User: How can a nanobody grip a site where exposed hydrophobic side chains lie among acidic and basic ones? The target is a bacterial molybdopterin synthase sulfur carrier subunit.

Target sequence: MTNSLNIQVVYFAKLRELTGLDQETFSISKGSNPTDLLASINEKHQIDIGSNFKIAVNDEFSDWDVKLNDGDRLVFIPPVTGG

Starting nanobody: QVQLVESGGGVVQPGRSLRLSCAASGFTSRLTIMGWYRQAPGKQRELVASILVPFDVTNYADSVKGRFTISRDNSKNTMYLQMNSLKPEDTAVYYCAKEDLRLGSGAEYYWGQGTQVTVSS

In silico complex, binder last:
């Protein structure tokens, strides 16, 4: 049995430019949350995405502390326009 | 079956405006990126604007920021591109596109047939 989760990450807008990808799958440790996943993404792509984004897990807004499950999908959502 | 139908293209003078429409029909997943792409003769197709549904977050190519606006009408399943202050370099075939984002399968991409926009004096 593996101790890892496969998480699908969807990139939008600037993040597609920074990563060069529309989406990708990350393998992360069981018990990881979106904050941990973000750290892995930043390391792999040598970028510095902060946690000022909102996130959606399986198409619903989510907190950064939720437990991720195998096969979950995470989308980074830039702030809605404030001007 | 997903179908996308563009309308609103035409020939206009520089500095004028056009509004493109894209009517979508068929099944759509809850998470979808809809957008407008364009292709000028001898050039690669490029992203003009996109919108992440259902969150309605927008994205624009630098060359059109401040001049073009993407929007949608939730009740009509229709997307729009308002193109203001048109320039000759905006001349291209404009395509409506949809990227359905399904769990476990990756994205499926759908394209319209395109509508010609020509900006010329």
């Amino acid at each position: 049995m593996t101790n890892s989760l496969n998480i699908q990450v969807v990139y939008f807008a600037k993040l597609r430019e920074l990563t060069g990808l529309d989406q990708e799958t990350f393998s992360i440790s069981k018990g990881s949350n979106p904050t941990d996943l973000l750290a892995s993404i930043n390391e792999k792509h040598q970028i510095d995405i902060g946690s000022n984004f909102k996130i959606a897990v399986n198409d619903e807004f989510s907190d950064w502390d939720v437990k991720l499950n195998d096969g979950d999908r995470l989308v980074f959502i830039p702030p809605v326009t404030g001007g | 079956q997903v179908q996308l139908v563009e309308s609103g293209g035409g020939v206009v003078q520089p500095g004028r405006s056009l509004r493109l429409s894209c009517a979508a029909s068929g099944f759509t997943s809850r998470l979808t990126i809809m957008g407008w792409y364009r292709q000028a003769p001898g050039k690669q197709r490029e992203l003009v604007a996109s919108i992440l549904v259902p969150f309605d977050v927008t994205n624009y190519a630098d060359s059109v920021k401040g001049r073009f606006t993407i929007s949608r009408d939730n009740s009509k399943n229709t997307m729009y591109l308002q193109m203001n202050s048109l320039k000759p370099e905006d001349t291209a075939v404009y395509y409506c596109a949809k990227e359905d984002l399904r769990l476990g399968s990756g994205a499926e991409y759908y394209w319209g047939q395109g509508t010609q926009v020509t900006v010329s004096s």

Expert: It has to cover the greasy surface without leaving buried charges unpartnered. Initially, its CDR2 loop lies against target Phe12, Phe61 and Ile77, while CDR3 meets target Arg16, Asp22 and Arg73. Numbering is sequential along each chain, not an antibody scheme. All structures and binding effects here come from computation rather than measurement.

User: What's the verdict on changing binder leucine 52 to isoleucine?

Expert: Unfavorable: predicted binding is far weaker. Leu52 in CDR2 rests against target Phe12, and the mutant has no reliable placement. The two side chains are isomers, so shape probably matters here.

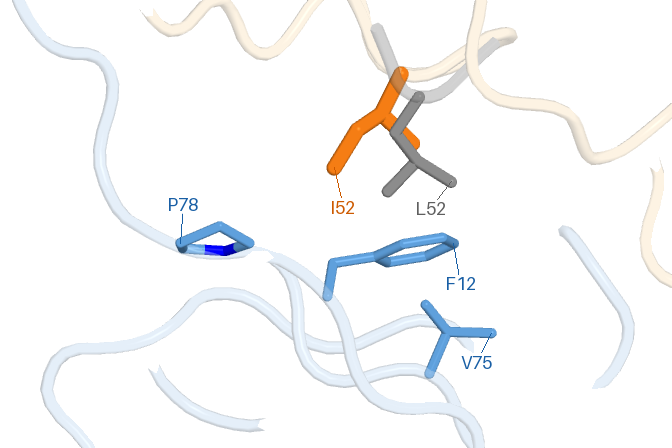
Leucine 52 to isoleucine, with the old side chain gray, the new one orange, and target Phe12, Val75 and Pro78 blue. In every panel, a dashed line is a polar contact in that particular model; only those that persist from model to model count as bonds in the text.

User: True or false: leucine 31 to glutamate strengthens binding.

Expert: False; modelled binding gets much weaker. Leu31 in CDR1 leans on target Arg73. Glutamate could in principle pair with arginine, but no convincing complex emerges, suggesting that nonpolar contact counts for more.

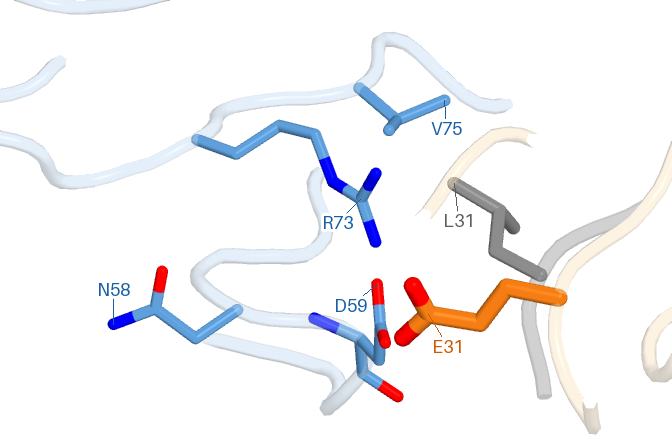
Leucine 31 to glutamate, overlaid on the earlier pose, near target Asn58, Asp59, Arg73 and Val75.

User: Would swapping phenylalanine 55 to histidine improve the working design?

Expert: No, it is a large predicted setback. Phe55 in CDR2 nestles among target Ala56, Asp59, Phe61 and Ile77. The mutant's pose is uncertain, perhaps because a polar ring suits this largely hydrophobic patch poorly.

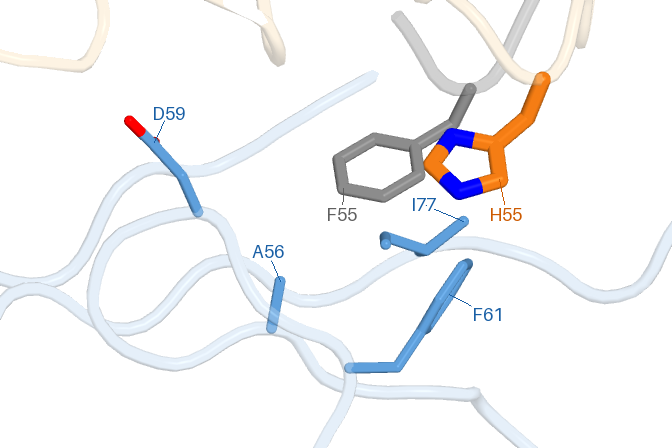
Phenylalanine 55 to histidine, with target Ala56, Asp59, Phe61 and Ile77.

User: Could serine 50 to valine give a tighter hold?

Expert: No, a looser hold is expected. Ser50 in CDR2 only grazes target Phe12. Valine packs against that ring, but binder Asn59 loses its own contact with it, which may cancel the gain.

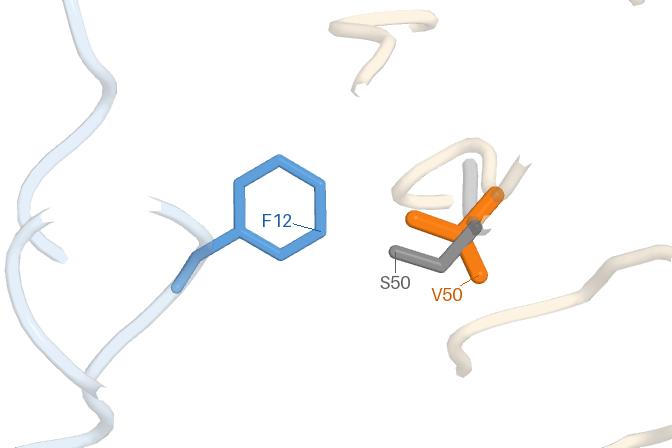
Serine 50 to valine, beside target Phe12.

User: Could leucine 52 to isoleucine together with glycine 106 to glutamate weaken the interaction?

Expert: Yes, it is predicted to weaken greatly. Gly106 in CDR3 brushes target Gln23, and the mutant cannot be placed reliably. Ile52 alone already does comparable harm, so the glutamate's effect is unknown.

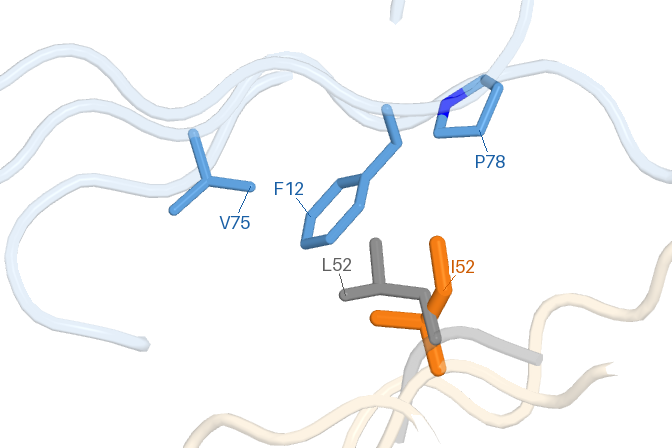
Leucine 52 to isoleucine, with target Phe12, Val75 and Pro78.

User: What is the expected effect of valine 57 to tyrosine plus leucine 103 to glycine?

Expert: It is expected to diminish binding. Val57 in CDR2 touches target Ile77 and Pro78, and Leu103 in CDR3 touches target Arg73. The mutant has no dependable pose, and either the added bulk or the lost packing could be responsible.

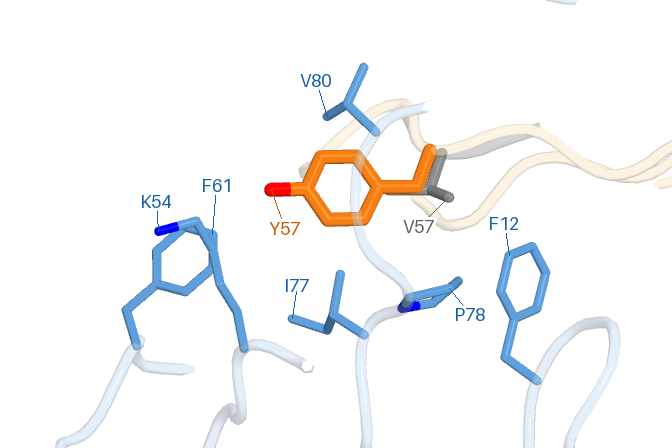
Valine 57 to tyrosine, near target Phe12, Phe61, Ile77 and Pro78.

User: What's the verdict on glycine 104 to tyrosine?

Expert: Indifferent: no real change is predicted. Gly104 in CDR3 scarcely reaches target Gln8, and tyrosine settles against target Gly71 without evident benefit. The mutation is not kept.

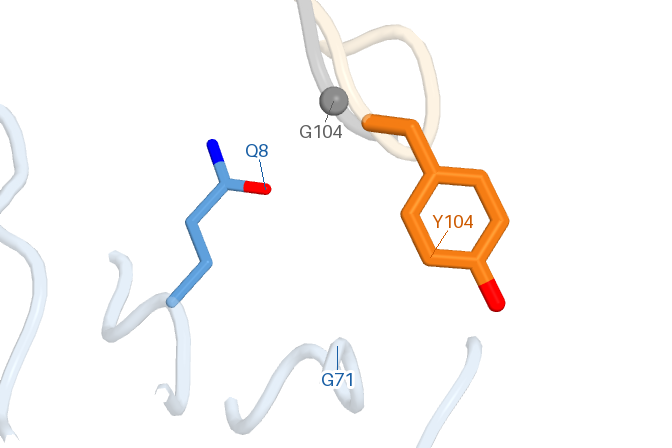
Glycine 104 to tyrosine, with target Gln8 and Gly71.

User: True or false: phenylalanine 55 to valine strengthens binding.

Expert: False; computed binding falls sharply, and no trustworthy pose remains. Valine is hydrophobic but probably too short to replace the ring against target Phe61 and Ile77.

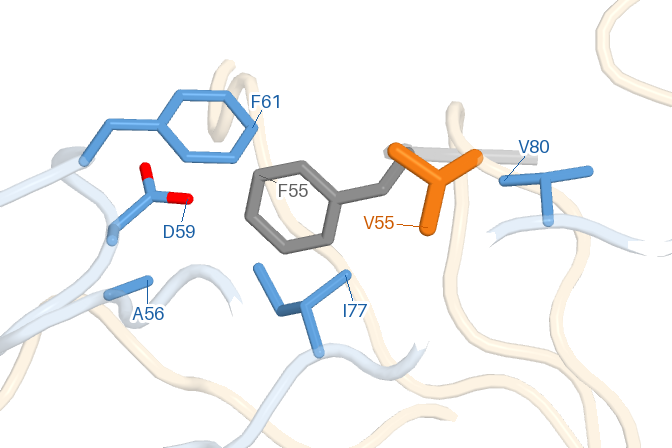
Phenylalanine 55 to valine, near target Ala56, Asp59, Phe61 and Ile77.

User: Would changing valine 57 to methionine improve the working design?

Expert: No, it is a predicted setback. Methionine keeps the contact with target Ile77 but trades Pro78 for Val80. A longer side chain may fit poorly beside that proline.

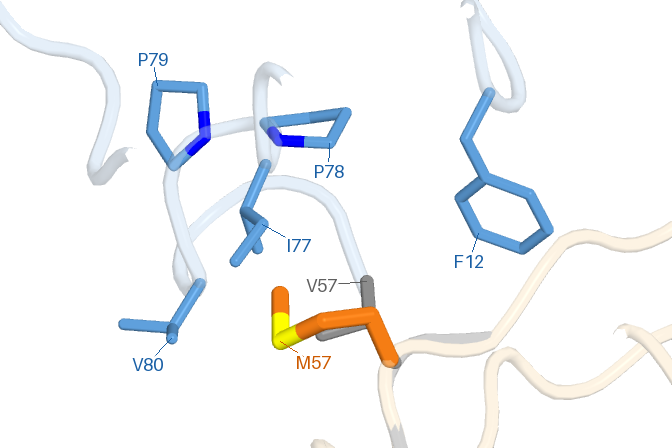
Valine 57 to methionine, near target Ile77, Pro78 and Val80.

User: Could leucine 103 to arginine give a tighter hold?

Expert: Yes, the modelled hold is tighter, and this mutant becomes the working design. Arginine preserves the packing against target Arg73 and adds a hydrogen bond to target Asn58, while binder Leu31 gains contact with target Val75. A long stem with a polar tip apparently suits this spot despite the neighboring positive charge.

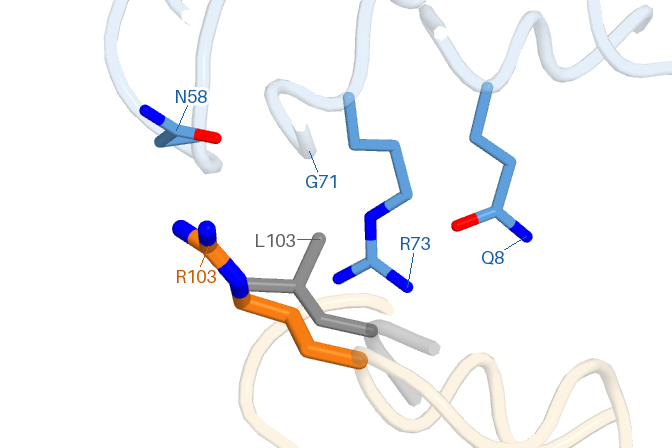
Leucine 103 to arginine, with target Gln8, Asn58, Gly71 and Arg73.

User: Could phenylalanine 55 to tyrosine weaken the interaction?

Expert: Yes, severely, according to the prediction. Tyrosine keeps the same neighbors and adds a hydrogen bond to the backbone of target Asp59, so the contacts do not explain the loss. One possibility is the cost of stripping water from the hydroxyl.

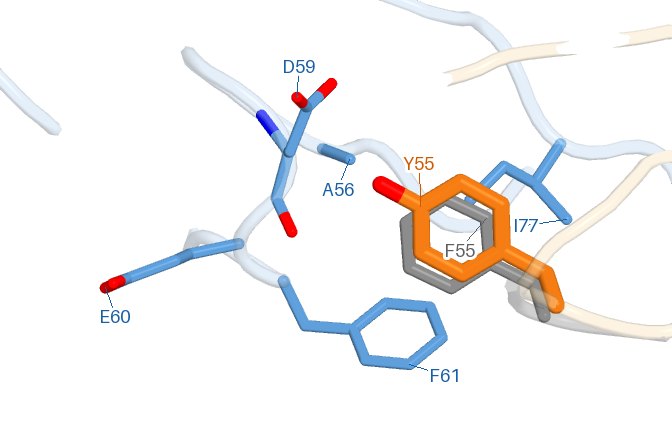
Phenylalanine 55 to tyrosine, near target Ala56, Asp59, Phe61 and Ile77.

User: In short, what should leucine 101 to tyrosine do?

Expert: It is expected to enhance binding, and it joins Arg103 in the working design. Leu101 in CDR3 touches target Val10 and makes a backbone hydrogen bond to target Arg73. Tyrosine retains both, lies against target Gln23 and hydrogen-bonds to target Arg16, so it seems to bridge nonpolar and polar surfaces. Binder Leu31 also picks up target Val10.

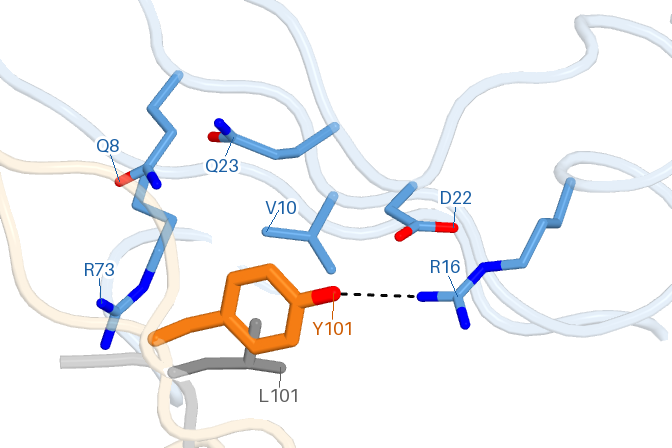
Leucine 101 to tyrosine, near target Val10, Arg16, Gln23 and Arg73.

User: What's the verdict on asparagine 59 to threonine?

Expert: Unfavorable: weaker predicted binding. Either residue at this CDR2 position touches target Phe12 and Ala13, leaving the difference unexplained.

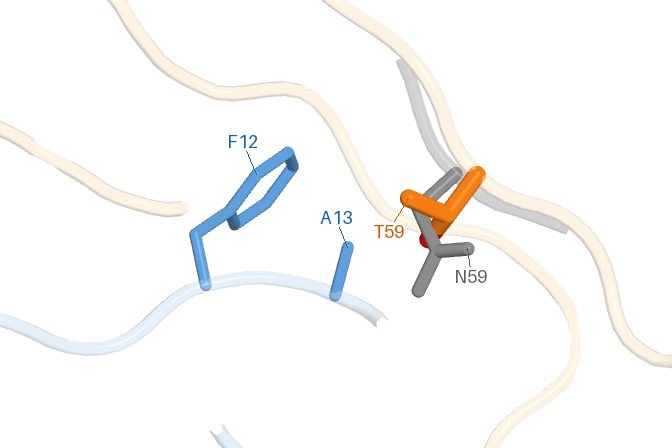
Asparagine 59 to threonine, with target Phe12 and Ala13.

User: True or false: valine 57 to alanine with arginine 102 to phenylalanine strengthens binding.

Expert: True, computed binding improves, and both mutations are carried forward. Val57 by now touches target Phe12 and Pro78; alanine keeps only Pro78. In CDR3, Arg102 merely skims target Gln8 and Arg73, whereas Phe102 makes a backbone hydrogen bond to Gln8. Binder Ser105 gains a backbone hydrogen bond to target Gln23, and binder Arg103 gains packing against Arg73. The loop may be better seated, but neither mutation can be credited alone.

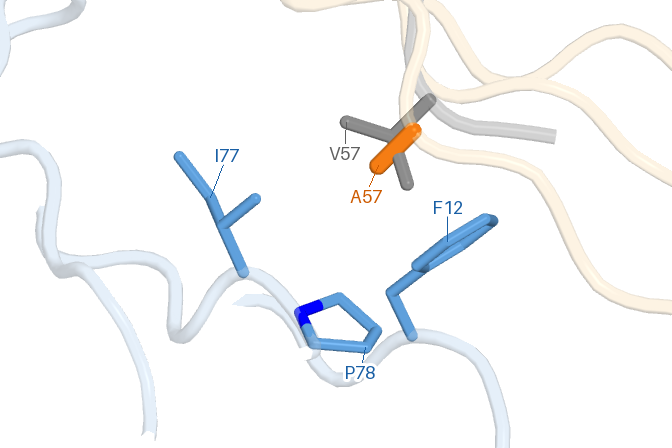
Valine 57 to alanine, with target Phe12, Ile77 and Pro78.

User: Would swapping phenylalanine 102 to leucine improve the working design?

Expert: No, it is predicted to be a lateral change, so Phe102 stays. Leucine keeps the backbone bond to target Gln8 and adds one to target Arg73. The aromatic ring appears dispensable.

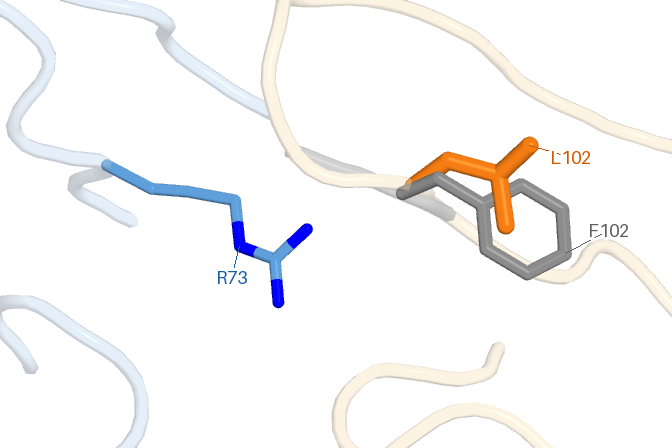
Phenylalanine 102 to leucine, beside target Arg73.

User: Could threonine 32 to serine give a tighter hold?

Expert: No, the modelled hold stays similar, and Thr32 remains. Neither residue at this CDR1 position touches the target consistently. Elsewhere, binder Arg30 gains a salt bridge to target Glu60, and binder Leu52 and Ala57 reach target Val75 and Phe12 respectively, without a net benefit.

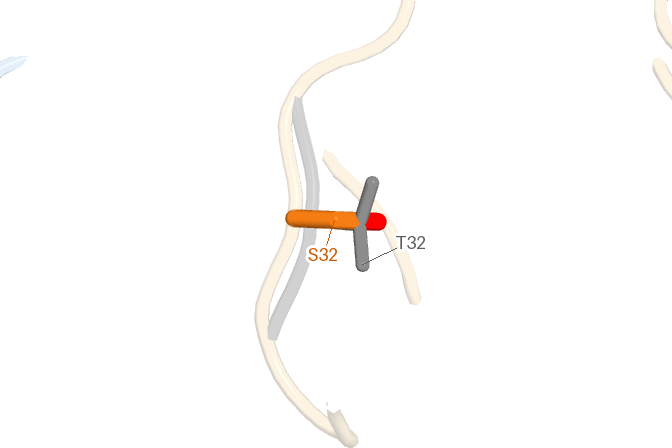
Threonine 32 to serine, with no target residue near enough to draw.

User: Could leucine 52 to tyrosine weaken the interaction?

Expert: Yes, a large loss is predicted. Tyrosine still meets target Phe12 and adds target Val75, but binder Phe102 loses its backbone bond to target Gln8. The larger ring may shift how the nanobody sits.

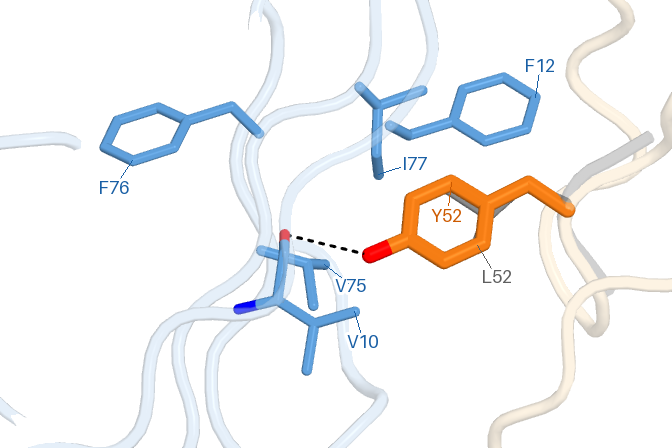
Leucine 52 to tyrosine, near target Val10, Phe12, Val75 and Ile77.

User: Which design comes out best overall?

Expert: The one combining valine 57 to alanine, leucine 101 to tyrosine, arginine 102 to phenylalanine and leucine 103 to arginine. It is predicted to bind far better than the starting nanobody, and its interface is modelled with confidence.

Final sequence: QVQLVESGGGVVQPGRSLRLSCAASGFTSRLTIMGWYRQAPGKQRELVASILVPFDATNYADSVKGRFTISRDNSKNTMYLQMNSLKPEDTAVYYCAKEDYFRGSGAEYYWGQGTQVTVSS

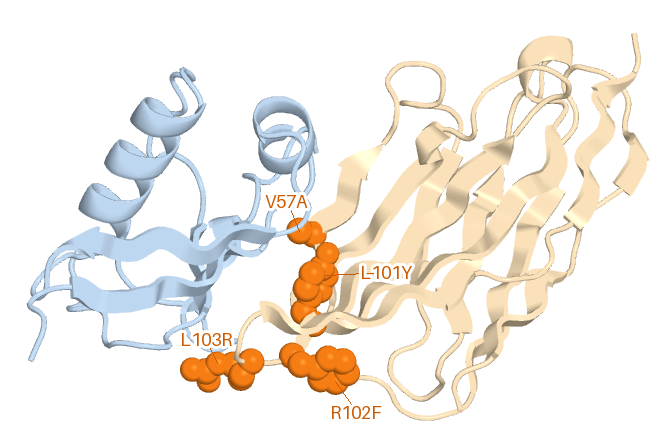
The final complex, with the target pale blue, the binder pale orange and the side chains that differ from the start as orange spheres.

User: What does this target want from a binder?

Expert: The predictions favor a closely fitted hydrophobic core: binder Phe55 against target Phe61 and Ile77, binder Leu52 and Asn59 around target Phe12, and binder Leu31 against target Val10 and Arg73.

In CDR3 they favor side chains that both pack and hydrogen-bond, with Tyr101 reaching target Arg16 and Arg103 reaching target Asn58. A small residue at binder position 57 is favored in combination with phenylalanine or leucine at 102. Binder Glu99 forms a salt bridge with target Arg16, and binder Tyr109 hydrogen-bonds to target Asp22, though no mutant tests either.

On the binder, the predictions argue against a smaller or more polar residue at 55, isoleucine or tyrosine at 52, glutamate at 31, a longer side chain at 57, valine at 50 and threonine at 59. Extra contacts alone do not ensure better predicted binding, especially when they alter the core.